The target is a bacterial winged helix-turn-helix domain-containing protein, with this sequence: MLTHIGITAGEIWQYLDQKESATLDELVRNIKKPRELVLMSLGWLSREGHVSVGDEHSNYVARLSSSSHA

The starting antibody Fv, numbered sequentially along each chain, is: VH: QVQLQQPGAEVVKPGASVRLSCKASGYTSPIQFINWVKQRPGQGLEWIGNIDLLSGKTNHNEKFKSKATLTADTSSSTAYMQLSSLTSDDSAVYYCARYNFKQLAFDYWGQGTTLTVSS VL: DVQMTQSPASLSVSVGETVTITCRASENIKNRLAWYQQKQGKSPQLLVYAASNLAAGVPSRFSGSGSGTQYSLKINSLQSEDFGSYYCQHGKLSSPTFGSGTKLEIK

In silico complex, binder last:
């Protein structure tokens, strides 16, 4: 499980590095991993300060965090 | 402490292939990209490509895509770069370096391997 | 891929002088700009990240600045240990391209 989360986290980070931001639906479509795994990996990335996740009630929007995350 | 260990030198013949290694230690992050950088004598730094030690996913500089093949052994935390069809233009120092995902920069570098392509 | 145009290619200066090295990106890189110092015969070392943040242990006579497409590294009151080569880099994981370098030599 942790290996799968780590691999998926790396794929999400690289996708956001190229696209600047993405919805959860876009991530699931393009990473081609189960939605639950994408969510767990976003949670880990957010906890570590690599990603910020905005709350749009029908869909989350993720983007890379800066080193000076406010 | 993060360390990247590379062999000091390799000597090979034109037309052969060589596999260079970069062993990472001291990592605690599940996301570990190792970058490869070429430097010819008296010349600047050229980025070749990188690889995720965990997933094996790669990114390449298009210039080097047919020259360099990147692989990884996750169990030994070792990145490999195979250089094919060697010519004198491939004689250089080859560094490996870690990408830091917070600084968005290469924070640790190996000592470099000096590759000499000589008949 | 973003092209990094670095100038000057070389610079001959005396200890105590102030030096400015510039780096121009072919597109806005949003402060994702690193500077590296490479002393003769050594591996490069990270000097500045995110355009203006000094890496650990880097003396305060170094400073990075800039935004958008234009970035600079400044060395105030140059010391003898500062001679060597300097490289800028776009800090993008999928394409972290280097500038061509600046060789800083004793006059």
């Amino acid at each position: 499980m942790l290996t799968h989360i780590g691999i998926t986290a790396g794929e999400i980070w690289q996708y956001l590095d190229q696209k600047e931001s993405a919805t959860l639906d876009e991530l699931v479509r393009n990473i081609k991993k189960p939605r639950e795994l994408v969510l767990m990996s976003l949670g880990w990335l957010s906890r570590e300060g690599h990603v910020s996740v905005g709350d749009e009630h029908s869909n989350y929007v993720a983007r890379l965090s800066s080193s000076s995350h406010a | 402490q993060v360390q990247l260990q590379q062999p000091g030198a390799e000597v090979v013949k034109p037309g052969a292939s060589v596999r260079l290694s970069c062993k990472a230690s001291g990592y605690t992050s599940p996301i570990q990209f190792i970058n490869w950088v070429k430097q010819r004598p008296g010349q600047g730094l050229e980025w070749i490509g990188n690889i995720d030690l965990l997933s094996g996913k790669t990114n390449h500089n298009e210039k080097f895509k047919s020259k360099a093949t990147l692989t990884a052994d996750t169990s030994s935390s070792t990145a490999y770069m195979q250089l094919s069809s060697l010519t004198s233009d491939d004689s250089a120092v080859y560094y490996c370096a870690r990408y830091n995902f917070k600084q968005l920069a290469f924070d640790y570098w190996g000592q470099g391997t000096t590759l000499t392509v000589s008949s | 891929d973003v092209q990094m145009t670095q100038s000057p290619a070389s610079l001959s200066v005396s200890v105590g002088e102030t030096v400015t090295i510039t780096c121009r990106a072919s597109e806005n890189i949003k402060n994702r700009l690193a500077w590296y110092q490479q002393k003769q015969g050594k591996s490069p070392q990270l000097l500045v990240y995110a355009a203006s943040n000094l890496a650990a242990g880097v003396p305060s006579r170094f400073s990075g600045s800039g935004s958008g497409t234009q970035y600079s590294l400044k060395i105030n009151s140059l010391q003898s240990e500062d001679f060597g080569s300097y490289y800028c880099q776009h800090g993008k994981l999928s394409s972290p391209t280097f500038g061509s370098g600046t060789k800083l030599e004793i006059k």

All structures and binding changes here are a computer model's predictions, not measurements.

Q: VL Leu93, in CDR-L3, rests against the target's Trp13 and Gln14 and makes a backbone hydrogen bond to Asp17. Is the L93I variant predicted to bind worse than the starting design?

A: Yes, worse. Ile93 touches Trp13 and Asp17 but loses Gln14 and the hydrogen bond, and VH Ile31 leaves the target's Trp44. Branching next to the backbone may crowd the loop out of position.

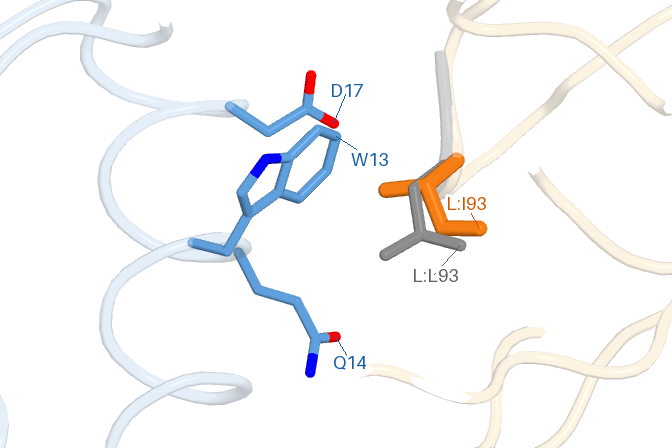
VL L93I beside the target's Trp13, Gln14 and Asp17, with the old side chain gray, the new one orange and target residues blue. Throughout, dashed lines are the polar contacts of just the one model drawn; the text counts only contacts that most of the models share.

Q: VH Pro30, in CDR-H1, lies against the target's Trp44. Would P30L make a stronger or a weaker candidate?

A: Stronger, the model suggests, so it becomes the best design so far. Leu30 keeps Trp44 and reaches Gly6, while VH Phe101 gains the target's His50. Glycine leaves an open patch on a helix, which the longer nonpolar side chain probably covers.

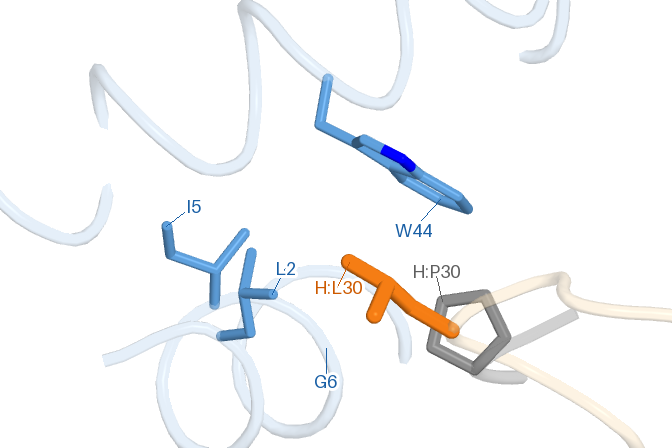
VH P30L with the target's Leu2, Ile5, Gly6 and Trp44.

Q: VH Tyr99, in CDR-H3, sits against the target's Trp13, and VL Arg32, in CDR-L1, forms a salt bridge with Asp17. Does VH Y99L/VL R32S do anything to binding?

A: Yes, predicted binding weakens greatly. The model cannot place this antibody reliably, so there are no new contacts to interpret. Losing either the ring or the positive charge could be costly, and this design cannot separate the two.

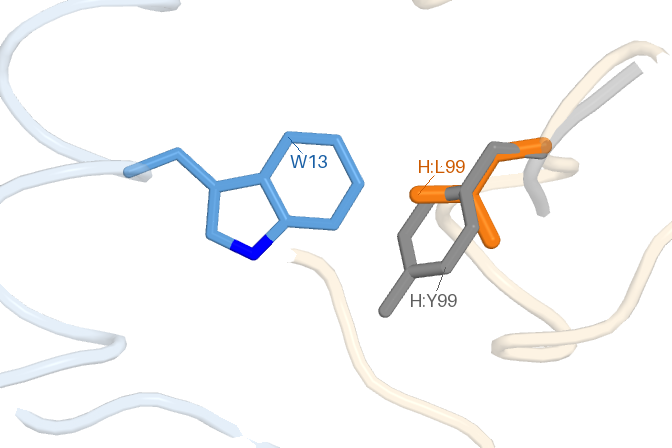
VH Y99L, one of the two changes, with the target's Trp13.

Q: VH Leu30 spans the target's Gly6 and Trp44. Should I expect L30K to leave binding intact, or change it?

A: Expect a change for the worse. Lys30 holds on to Trp44 but gives up Gly6. A slender chain with a charged tip probably covers this nonpolar patch less well than leucine does.

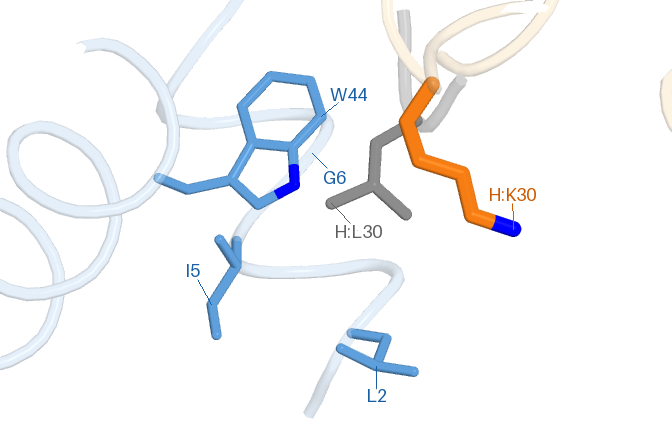
VH L30K with the target's Leu2, Ile5, Gly6 and Trp44.

Q: VL Asn53, in CDR-L2, only grazes the target's last residue, Ala70. How would N53D change the interaction?

A: It likely wouldn't, by this prediction, and Asn53 stays. Asp53 just brushes the target's His69. At the fringe of the interface, the added charge can probably remain in water at little cost or benefit.

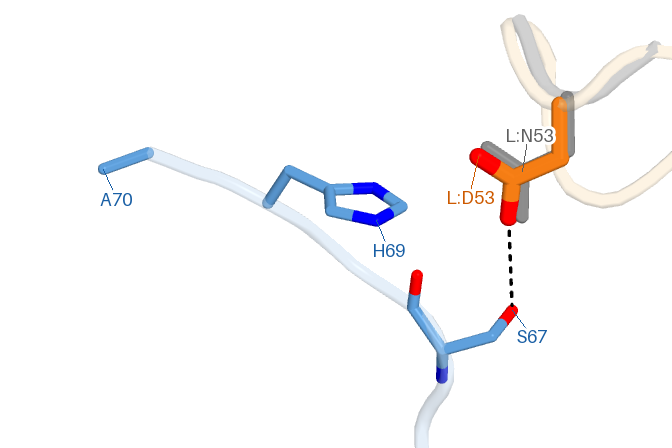
VL N53D near the target's Ser67, His69 and Ala70.

Q: VH Tyr99 leans on the target's Trp13. Is Y99L alone predicted to bind worse than the best design so far?

A: Yes, far worse, even with VL Arg32 retained. Leu99 still touches Trp13, but its surroundings shift. VL Arg32 loses its salt bridge to the target's Asp17, which VL Lys92 and Leu93 now engage. VH Lys102 loses its hydrogen bond to the Glu48 backbone, and VH Phe101 reaches Trp44. The flat ring may be needed both to meet Trp13 and to brace the neighboring loops.

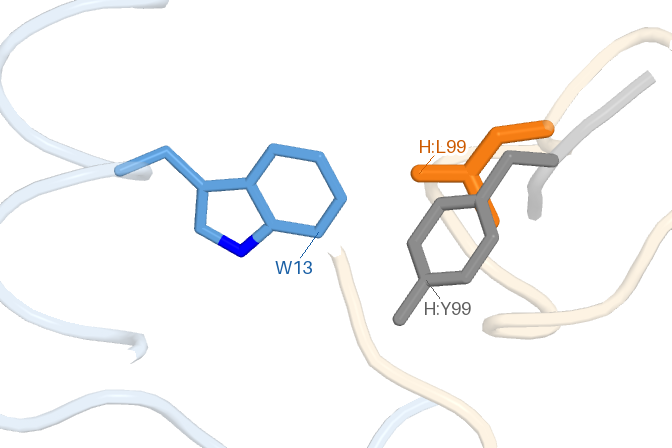
VH Y99L with the target's Trp13.

Q: VH Phe101, in CDR-H3, contacts the target's Trp13 and His50. Would F101W make a stronger or a weaker candidate?

A: Weaker, it seems from the model. Trp101 keeps both partners and adds Leu45, while VL Lys30 and Arg32 gain contacts with the target's Glu20 and Asp17. These gains don't explain the result, though the larger ring may be a strained fit.

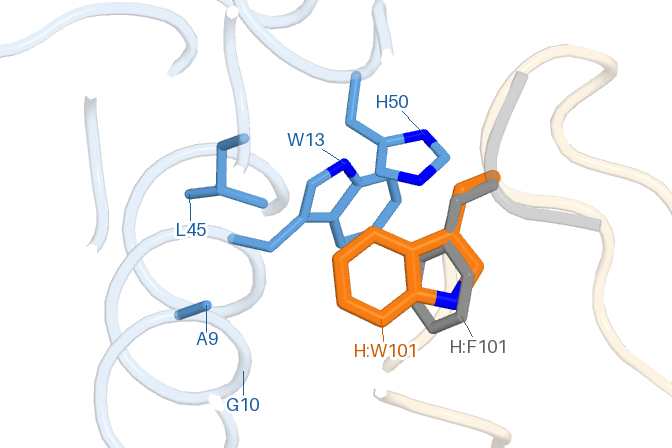
VH F101W with the target's Ala9, Gly10, Trp13, Leu45 and His50.

Q: With VH Phe101 still against the target's Trp13 and His50, does F101L do anything to binding?

A: Yes, it strengthens predicted binding and joins P30L in the best design so far. Leu101 has the same partners, so contacts alone don't show why. A smaller, more adaptable nonpolar side chain may settle here more easily, which would also fit the tryptophan result.

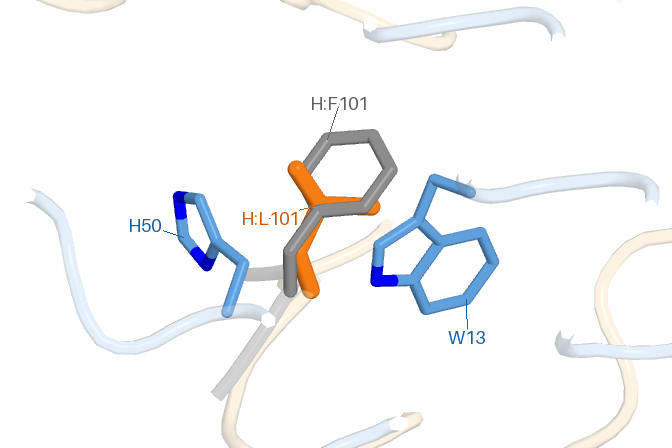
VH F101L with the target's Trp13 and His50.

Q: VH Phe33, in CDR-H1, rests on the target's Gln14. Should I expect F33Y to leave binding intact, or change it?

A: The prediction is a change for the worse. Tyr33 hydrogen-bonds to Gln14 in place of the former packing. Polar groups must shed water to pair up, and this bond may not repay that cost.

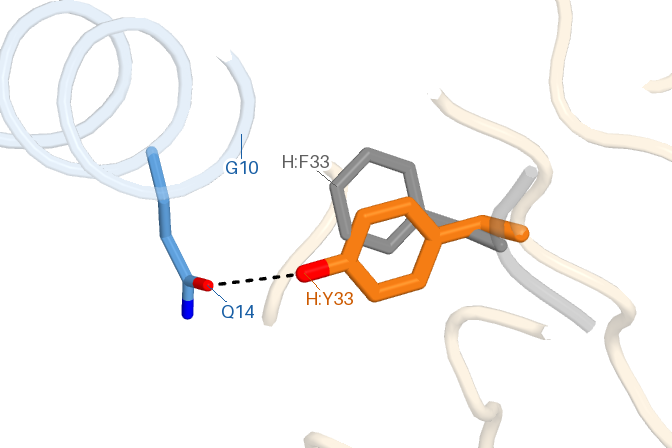
VH F33Y with the target's Gly10 and Gln14.

Q: VH Tyr99 borders the target's Trp13. How would Y99I change the interaction?

A: It is predicted to weaken it sharply. Ile99 keeps no consistent hold on the target. VH Leu101 loses His50, and the hydrogen bonds from VH Asn59 to Gln14 and from VL Leu93 to Asp17 disappear. As with leucine, a nonpolar side chain without a ring seems unable to support this region.

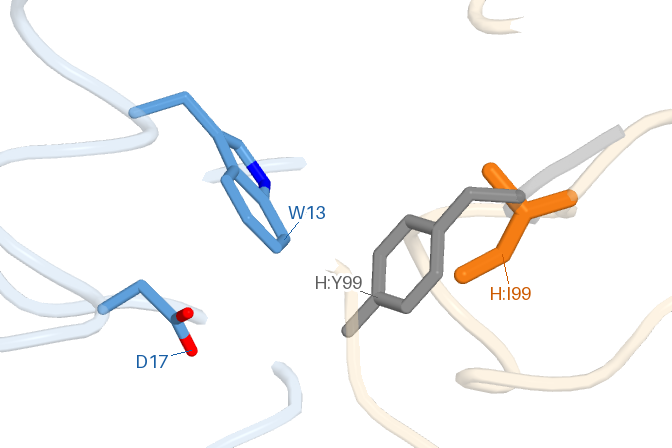
VH Y99I with the target's Trp13 and Asp17.

Q: VH Ser55, in CDR-H2, touches the target's Ile7. Is the S55L variant computed to bind worse than the best design so far?

A: Yes, much worse. Leu55 still meets Ile7, but neighboring VH Leu54 loses the target's Thr3 and Ile7, and VH Asn59 loses its bond to Gln14. New contacts from VL Lys30 to Glu20 and from VL Ser94 to Asp17 don't compensate. The added bulk probably pushes CDR-H2 off the helix.

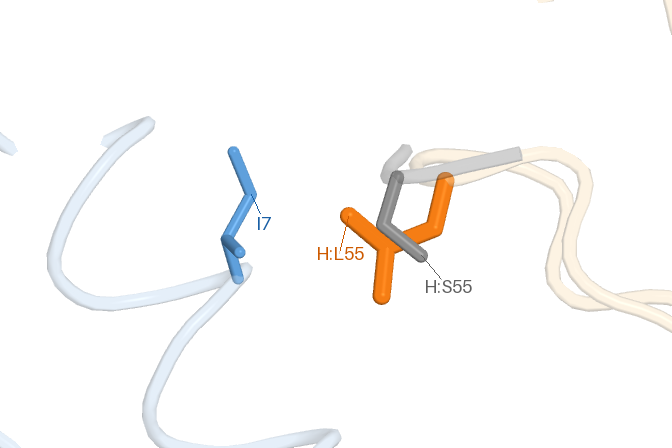
VH S55L with the target's Ile7.

Q: VH Leu101 nestles against the target's Trp13 and His50. Would L101H make a stronger or a weaker candidate?

A: Far weaker, according to the model. His101 keeps both partners, but hydrogen bonds vanish between VH Asn59 and the target's Gln14, VH Lys102 and Glu48, and VL Leu93 and Asp17. A polar ring probably sits poorly in a spot that favors compact, nonpolar leucine.

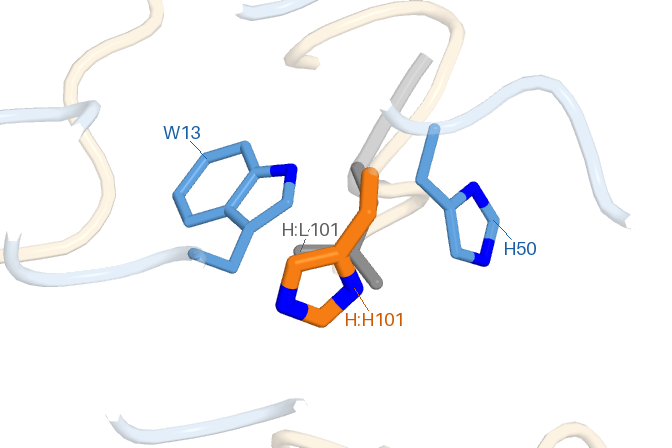
VH L101H with the target's Trp13 and His50.

Q: VH Asp52, in CDR-H2, skims the target's Gly10, while VH Leu104, in CDR-H3, contacts Trp13 and Ser66. Does D52F/L104Q do anything to binding?

A: Yes, the modelled binding strengthens, and both changes enter the best design so far. Phe52 covers Ile7 and Gly10, while Gln104 keeps Trp13 but leaves Ser66. VH Lys102 gains a backbone hydrogen bond to the target's Ser67, and VL Lys30 and Arg32 add contacts with Glu20 and Asp17. VH Asn59 and VL Leu93 let go of Gln14. A ring plausibly suits the nonpolar helix face better than a charge does, but neither change can be credited alone.

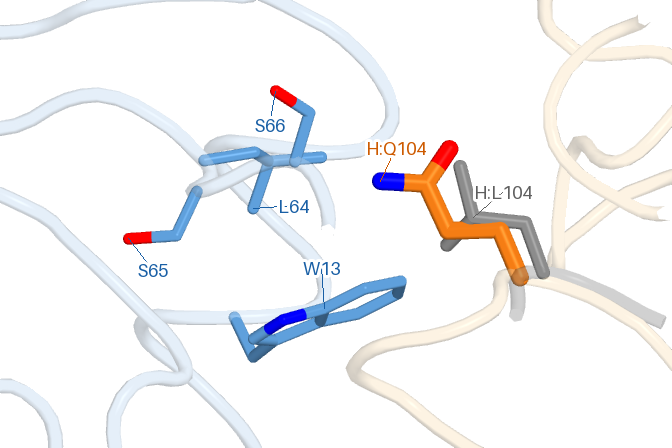
VH L104Q, one of the two changes, with the target's Trp13, Leu64, Ser65 and Ser66.

Q: VH Tyr99 still flanks the target's Trp13. Should I expect Y99F to leave binding intact, or change it?

A: Expect it to stay about the same, so tyrosine remains. Phe99 meets Trp13 too. Set beside the leucine and isoleucine results, this suggests that the aromatic ring matters and the hydroxyl is dispensable.

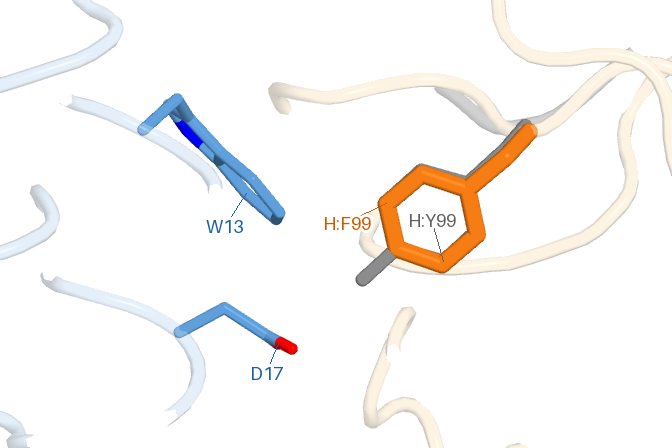
VH Y99F with the target's Trp13 and Asp17.

Q: VH Leu54, in CDR-H2, lies across the target's Thr3, Gly6 and Ile7, and VL Asn53 lightly brushes Ser68 and His69. How would VH L54F/VL N53S change the interaction?

A: The model says it would weaken it. Phe54 retains only a glancing contact with Ile7, Ser53 has no lasting partner, and VH Lys102 loses its bond to the target's Ser67. Poorer coverage of the helix is a plausible cause, although the two changes are not tested separately.

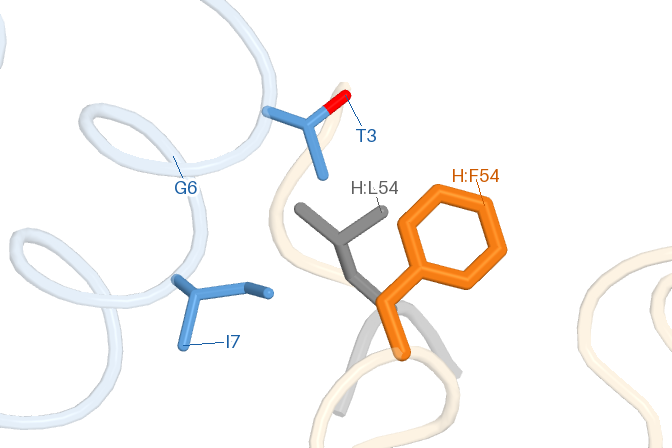
VH L54F, one of the two changes, with the target's Thr3, Gly6 and Ile7.

Q: VL Ser94, in CDR-L3, hydrogen-bonds to the target's Gln18 and, through the backbone, to Asp17. Is the S94I variant predicted to bind worse than the best design so far?

A: No, they're comparable, and Ser94 stays. Ile94 keeps the Asp17 bond and rests against Gln14 and Gln18. VH Lys57, VH Asn59 and VL Leu93 also gain contacts with Gln14. These additions may simply offset the lost hydrogen bond to Gln18.

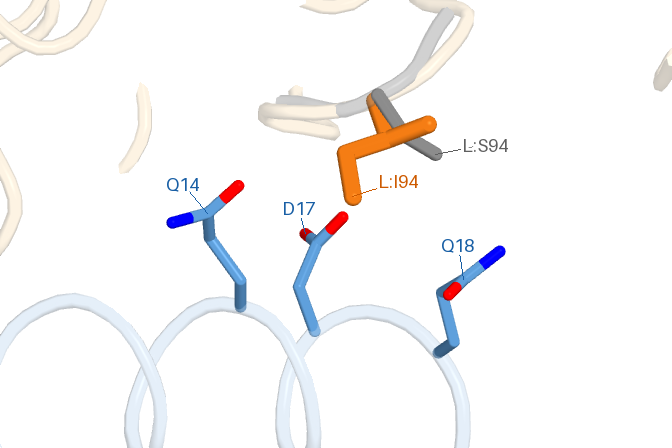
VL S94I with the target's Gln14, Asp17 and Gln18.

Q: VH Phe52 covers the target's Ile7 and Gly10. Would F52I make a stronger or a weaker candidate?

A: Weaker, in the prediction. Ile52 loses both partners and only grazes Gln14. Being nonpolar is apparently not enough here, and the ring's reach and flat face probably let it lie over the glycine.

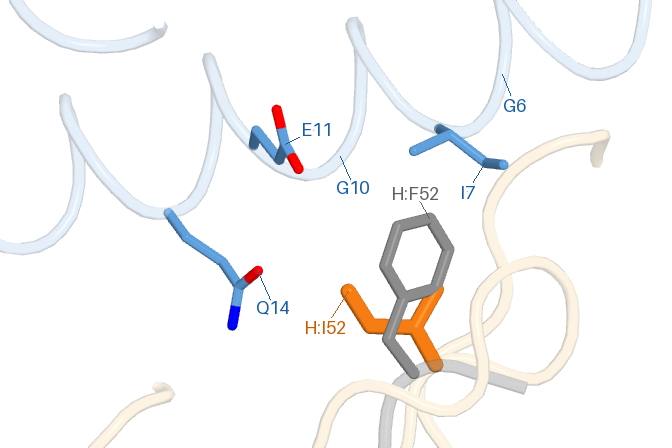
VH F52I with the target's Gly6, Ile7, Gly10, Glu11 and Gln14.

The best design overall carries VH P30L/D52F/F101L/L104Q and an unchanged VL. It is predicted to bind far better than the start, with a confidently modelled interface.

Its sequence is: VH: QVQLQQPGAEVVKPGASVRLSCKASGYTSLIQFINWVKQRPGQGLEWIGNIFLLSGKTNHNEKFKSKATLTADTSSSTAYMQLSSLTSDDSAVYYCARYNLKQQAFDYWGQGTTLTVSS VL: DVQMTQSPASLSVSVGETVTITCRASENIKNRLAWYQQKQGKSPQLLVYAASNLAAGVPSRFSGSGSGTQYSLKINSLQSEDFGSYYCQHGKLSSPTFGSGTKLEIK

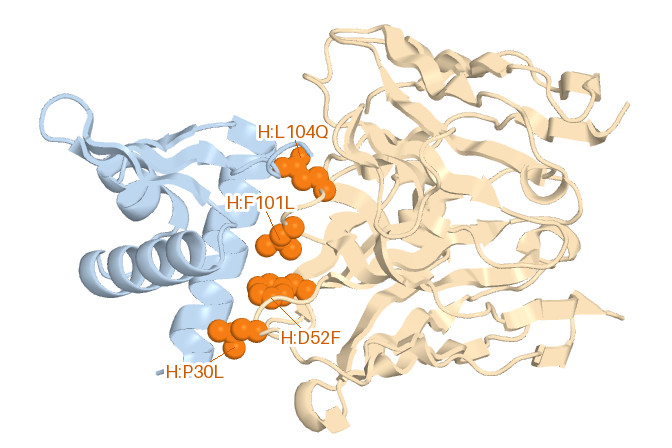
The final complex, with the target pale blue, the binder pale orange and the side chains that differ from the start as orange spheres.

Q: What does this target want from a binder?

A: The predictions favor close nonpolar coverage of the helix face running from the target's Leu2 to Gly10, together with Trp44. VH Leu30, Ile31, Phe52 and Leu54 provide it, with a small serine at VH 55. Around the target's Trp13, they favor tyrosine or phenylalanine at VH 99, leucine at VH 101 and leucine at VL 93. Phenylalanine at VH 33 suits nearby Gln14. VH Gln104 also meets Trp13, though its own contribution is unknown.

Polar contacts border this core. VL Arg32 and Lys30 pair with the target's Asp17 and Glu20, CDR-L3 hydrogen-bonds to Asp17 and Gln18, and VH Lys102 bonds to the Glu48 backbone and Ser67. VL 53 tolerates aspartate, and VL 94 tolerates isoleucine.

The predictions weigh most heavily against losing the ring at VH 99, adding bulk at VH 55 and placing histidine at VH 101. They also disfavor lysine at VH 30, tyrosine at VH 33, tryptophan at VH 101, and isoleucine at VH 52 or VL 93. The fit of a side chain appears to matter more than how many target residues it touches.